Mutating a nanobody against a Moritella yayanosii SCP domain protein

The target was an SCP domain-containing protein from the bacterium Moritella yayanosii.

Target sequence, possibly a single domain of the protein: MLLVSAVAPVVWDEQLQQSAYAHSQNMAAGDYFNHRDKQGHRVGERTYAAGYNWRAAGENIAAGQLEASVVIQGWLGSKGHCLNIMDAEYSQMGMAPYTNKNSYYGIYWTQVLATPL

Starting nanobody (VHH) sequence: QVQLVESGGGSVQAGGSLRLSCAASGSTISNYDMAWFRQAPGKGREGVAVIVANISYYDAVKGRFTISQDNAKNTLYLQMNSLKPEDTAMYYCAADLNEDKNGVSIDPSYFSYWGQGTQVTVSS

Computed backbone of the complex, before any changes:
Amino acid sequence: MLLVSAVAPVVWDEQLQQSAYAHSQNMAAGDYFNHRDKQGHRVGERTYAAGYNWRAAGENIAAGQLEASVVIQGWLGSKGHCLNIMDAEYSQMGMAPYTNKNSYYGIYWTQVLATPL
Amino acid sequence: QVQLVESGGGSVQAGGSLRLSCAASGSTISNYDMAWFRQAPGKGREGVAVIVANISYYDAVKGRFTISQDNAKNTLYLQMNSLKPEDTAMYYCAADLNEDKNGVSIDPSYFSYWGQGTQVTVSS
Repeated sequence: MLLVSAVAPVVWDEQLQQSAYAHSQNMAAGDYFNHRDKQGHRVGERTYAAGYNWRAAGENIAAGQLEASVVIQGWLGSKGHCLNIMDAEYSQMGMAPYTNKNSYYGIYWTQVLATPL
Repeated sequence: QVQLVESGGGSVQAGGSLRLSCAASGSTISNYDMAWFRQAPGKGREGVAVIVANISYYDAVKGRFTISQDNAKNTLYLQMNSLKPEDTAMYYCAADLNEDKNGVSIDPSYFSYWGQGTQVTVSS
């Protein structure tokens, strides 16, 4: 059986994963849920600060789900998040959770997708 | 909603300089990612200089053009030096709100607000 992909696969990138981890950690520790962090930075500032020189960068966030598979399925079911994941311009990604049981949602997830400059 | 009006275009000989201005009204440009794009006849829009996420990016014009922003005057500038005939194009100012977005890009498709453009013509 031949499997055909309509979208080129993205490659894991350690800098994007580190940026994702830091944002999940900041949301969990600061008990907030937003693409813009408390320093006023968006995914663009954060990924650049992590050493990734992007031409385009995008972000999906989630909170409360305990497993990555559930998070990804939720994003695929959302038009905005799905379009972000399926954007043919992104070539690399990273993703990370962070748990803080004292926060409102308990666990926070960030996926960063990007294409280098 | 922000309105953008470009000015400062015109004709100049190769090697010359021009400064383009983009006057903004209806909103404060400090709340926007800002860019200059250009379009030559028969070509698509291409990035010239972009400020997104407080990072300045330059395309094929690096070292010759400088983007700058004066928040007090609500105006974006493009200083163009060492002009070449291939710089001949319609130049556009573009903006997008720097809030409530789950992505950033230096490509024209990510910018929602555009001026009408100012023509730059560089003769050899």

The target's site comprised a strand from R55 to N60, helical residues including G44, E45 and Y48, and loop residues including H35, R36, R42, W54 and L117. Numbering is sequential along each chain, not by an antibody scheme. All structures and outcomes here were predicted by a model, and none was measured. Each mutant was made from the running best nanobody, initially the starting design.

Mutant 1. A53→V, I55→V and Y57→L changed CDR2, where all three original residues lay against target W54. A53 also met target G44 and E45, I55 met Y48, and Y57 touched L117 and hydrogen-bonded to the W54 backbone. The mutant ranked far lower. V53 and L57 only grazed the target, V55 made no lasting contact, and binder D107 lost its salt bridge to target R55. Loosening around W54 probably mattered, though no single mutation could be blamed.

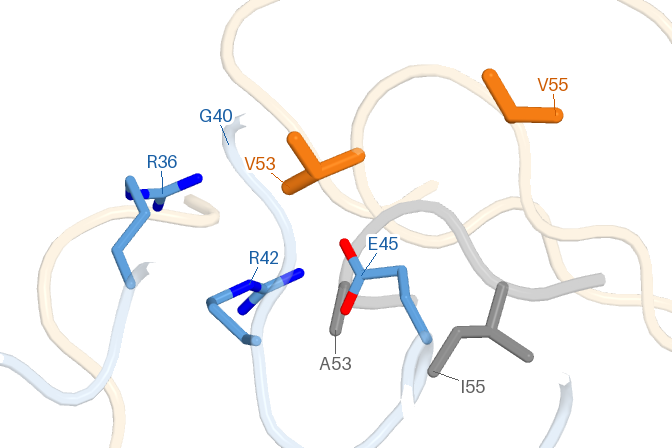
A53→V and I55→V near target R36, G40, R42 and E45, with the old binder overlaid on the new pose, old side chains gray, new ones orange and target residues blue. Each close-up shows one of several predicted models, with close polar atoms joined by dashes; some don't hold up in repeat predictions, and the text doesn't count them.

Mutant 2. S105→L enlarged a CDR3 serine that rested on target A56. The result was a much poorer predicted binder. The model could not place it confidently, perhaps because leucine was too bulky beside the strand.

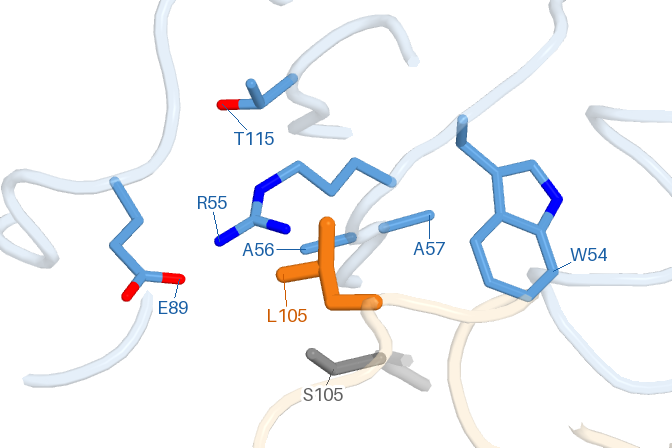
S105→L overlaid on the earlier pose, near target R55, A56 and A57.

Mutant 3. Y57→F removed the hydroxyl from the tyrosine bonded to target W54, while I106→E put a charge on a CDR3 residue that met target R55 through both side chain and backbone. The modelled interface deteriorated sharply. The pose shifted, F57 kept only target L117, and E106 scarcely reached R55, suggesting that opposite charge did not compensate for lost packing and hydrogen bonding.

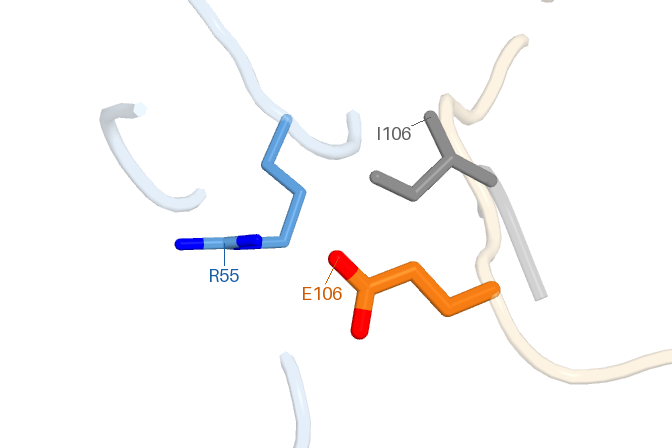
I106→E beside target R55, with the old binder overlaid on the new pose.

Mutant 4. G103→W replaced a CDR3 glycine that lightly touched target V43, A57 and G58. This mutant ranked higher and became the running best. Tryptophan brushed the same residues plus target Y90. Such faint contacts did not explain the gain, though replacing glycine may have steadied the loop.

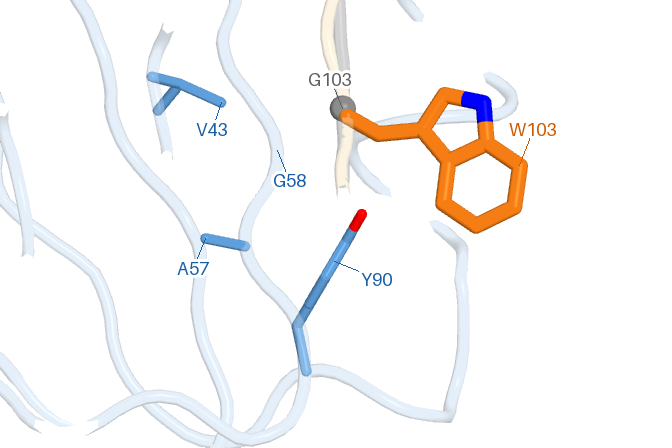
G103→W among target V43, A57, G58 and Y90.

Mutant 5. K101→N neutralized a CDR3 lysine that grazed target R42. It greatly underperformed in silico. N101 brushed target H35 and R42. Elsewhere, binder V52 gained target E45, but A53 left G44 and V104 stopped packing against A57, so the harm may have been indirect.

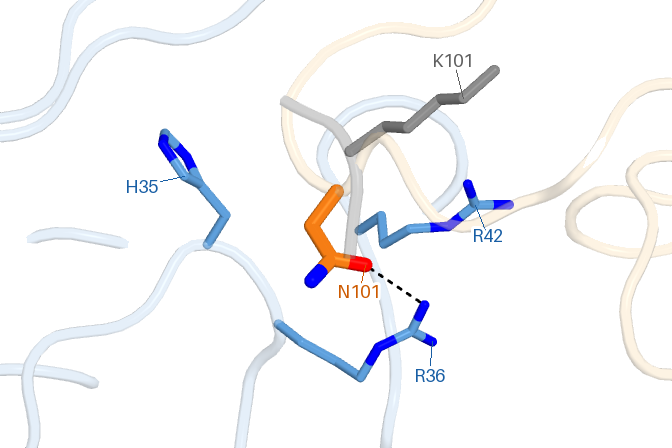
K101→N near target H35, R36 and R42.

Mutant 6. D100→I altered a CDR3 aspartate with no persistent target contact. By the model, binding became far less likely. No reliable pose emerged, and contacts offered no explanation; the aspartate may have supported the loop's shape.

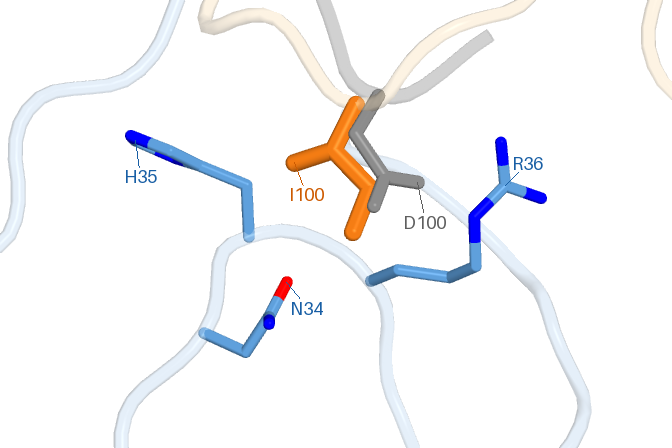
D100→I near target N34, H35 and R36.

Mutant 7. V52→L lengthened a CDR2 side chain lying on target W54, and N98→P replaced a CDR3 residue whose backbone hydrogen-bonded to target R36. The pair gave a better predicted binder and was carried forward. L52 spanned target E45 and W54, and P98 leaned on R42. Binder Y58 reached target L117 and S105 bonded to the R55 backbone, although binder A53 and I55 lost some packing. Either leucine's reach or proline's rigidity could have helped.

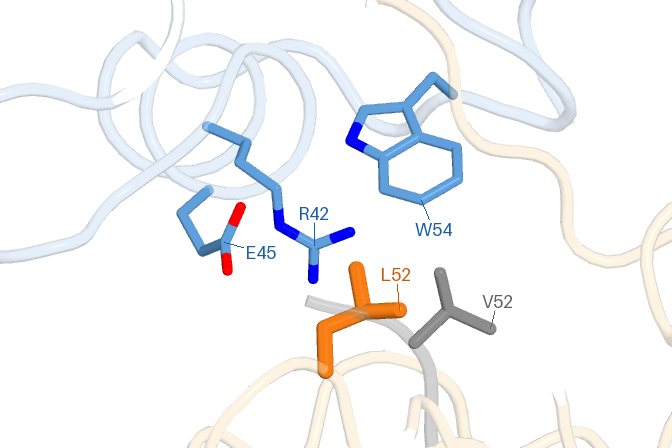
V52→L beside target R42, E45 and W54.

Mutant 8. Y57→L, W103→Y and S105→Q came together. Y57 had engaged target Y48 and W54, W103 had skimmed the surface around target G58, and S105 had met target R55 and A56. The combination ranked far below the running best. The nanobody shifted, putting L57 against target F33, A62 and A63 and leaving Y103 and Q105 without stable partners. Anchoring by both loops had apparently been disturbed.

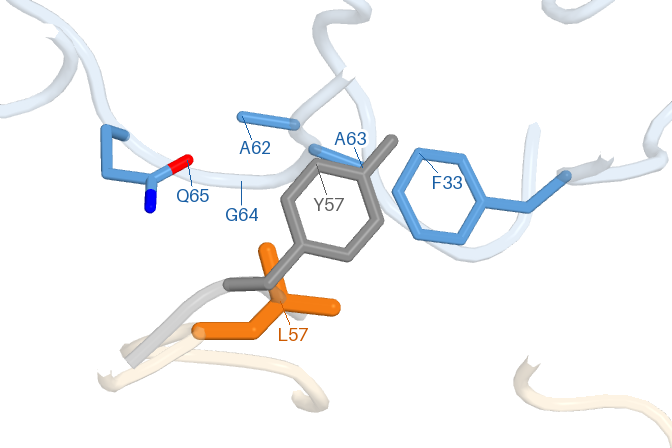
Y57→L near target F33, A62 and A63, with the old binder overlaid on the new pose.

Mutant 9. L52→Y and I106→F introduced aromatic rings where leucine had contacted target E45 and W54, and isoleucine W54 and R55. Predicted binding was much poorer. F106 preserved the isoleucine's contacts, whereas Y52 left W54 for target R42, G44 and E45. Binder Y58 lost its recently gained packing, and S105 its hydrogen bond. Tyrosine may have been too large for its position, but its effect was not isolated.

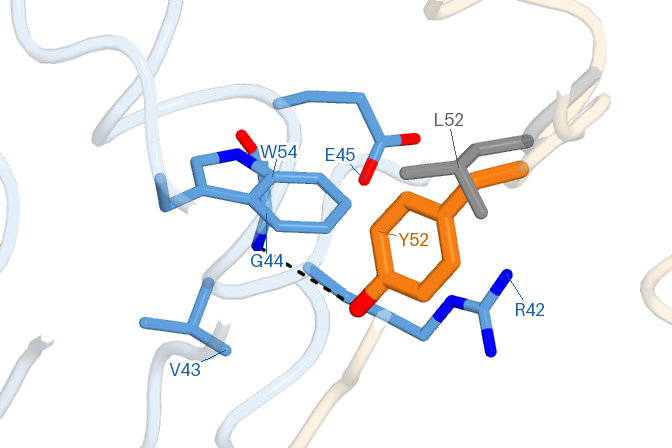
L52→Y among target R42, G44, E45 and W54.

Mutant 10. L52→V, A53→E and N54→V rewrote a stretch of CDR2. L52 had rested on target E45 and W54, A53 by now only grazed R42, and N54 had no steady partner. The modelled interface improved, making this the running best. E53 formed a salt bridge with target R42 and hydrogen-bonded to the backbone of R42, G44 and E45. V54 nestled against target E45, Y48 and W54, while V52 retained W54. Carboxylates suit the exposed backbone NH groups at a helix's start, and valine suits aromatic neighbours, so both plausibly contributed.

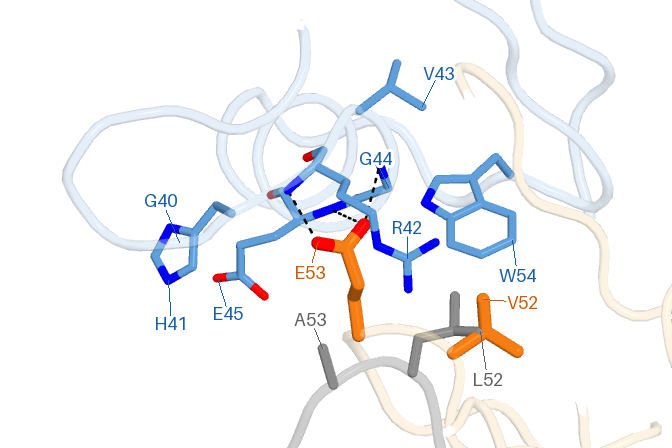
A53→E and L52→V near target R42, G44, E45 and W54, with the old binder overlaid on the new pose.

Mutant 11. P98→S, N102→S and S105→T changed CDR3. P98 had lain on target R42 and S105 on A56, while N102 had touched H35 and bonded to the E59 backbone through both its backbone and side chain. The mutant underperformed by a wide margin in silico. S102 lost the side-chain bond, binder K101 sat near the like-charged target R42, and V54 left target W54. These costs seemingly outweighed new bonds from S98, T105 and D100 to target R42, R55 and R36, respectively.

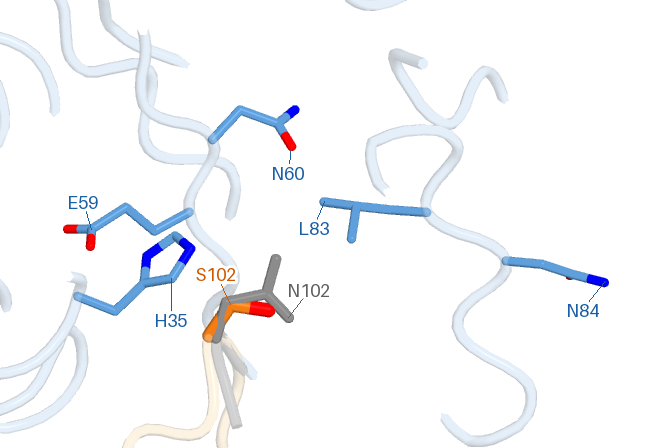
N102→S near target H35, E59 and N60.

Mutant 12. I106→S shrank the residue that packed against target R55 and paired with its backbone. It ranked lower. Serine kept the backbone hydrogen bond but not the packing, suggesting that nonpolar contact with the arginine was useful in itself.

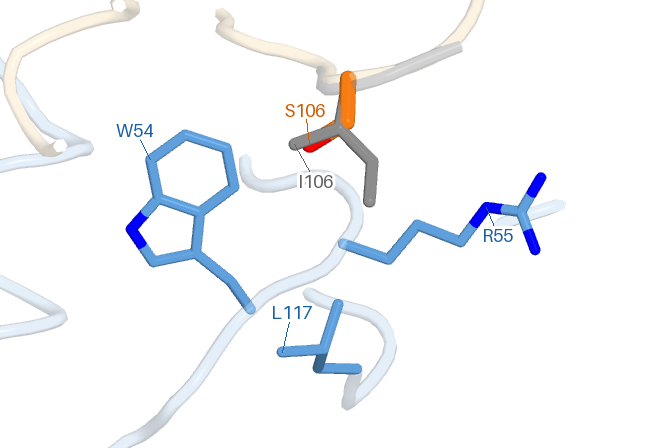
I106→S beside target W54, R55 and L117.

Mutant 13. S56→T added a methyl group to a CDR2 residue lacking any consistent target contact. The ranking was essentially unchanged, and the running best kept serine. T56 reached target L117, apparently a contact of little value.

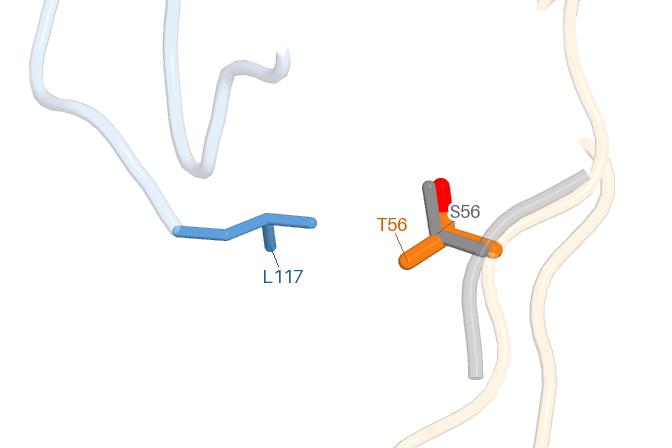
S56→T beside target L117.

Mutant 14. N102→K replaced the asparagine that sat against target H35 and bonded to E59. The model judged this mutant far less likely to bind and found no dependable pose. Although lysine might seem to complement a glutamate, the bonds had been to the E59 backbone, which probably suited a compact amide better.

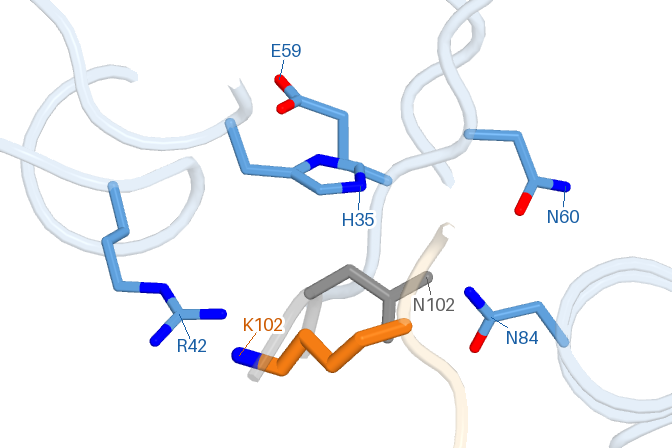
N102→K near target H35, R42 and E59.

Mutant 15. E53→A and P98→N restored starting residues where glutamate had gripped target R42, G44 and E45, and proline had rested on R42. The modelled interface deteriorated greatly. A53 touched target G44, E45 and W54 without the glutamate's polar bonds, and binder V54 lost W54. N98 still met R42 and bonded to target R36, so losing glutamate was the likelier, though unisolated, cause.

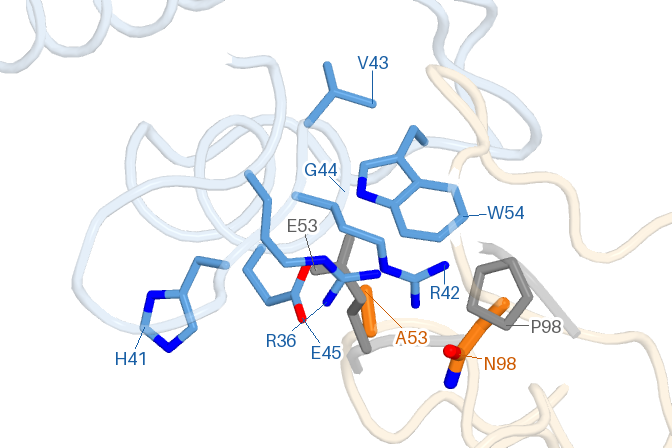
E53→A and P98→N near target R36, R42, G44, E45 and W54.

The best design overall was mutant 10, a far better predicted binder than the start, with a confidently modelled interface. It carried A53→E, N54→V, N98→P and G103→W, with position 52 back at valine.

Final sequence: QVQLVESGGGSVQAGGSLRLSCAASGSTISNYDMAWFRQAPGKGREGVAVIVEVISYYDAVKGRFTISQDNAKNTLYLQMNSLKPEDTAMYYCAADLPEDKNWVSIDPSYFSYWGQGTQVTVSS

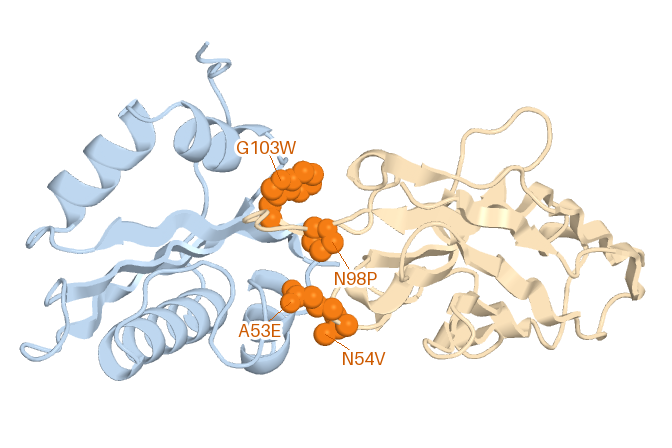
The final complex, with the target pale blue, the binder pale orange and side chains that differ from the start as orange spheres.

Against this target, the predictions favored a CDR3 that followed the exposed strand, with binder N102, V104 and I106 pairing backbone to backbone with target E59, A57 and R55. The preferred side chains were an amide at 102, nonpolar groups at 104 and 106, and a small serine at 105. Tryptophan at 103 was the only mutation shown to help on its own. Around target R42, the predictions favored acidic binder residues at 33 and 53 with proline at 98, while compact valines at 52 and 54 covered target W54.

The predictions disfavored leucine at 105, lysine at 102 and serine at 106, as well as D100→I and K101→N, even though those two positions had made little or no contact. Mutants that replaced Y57, or put aromatic rings at 52 and 106, also ranked far lower, but these changes were tested only in combinations.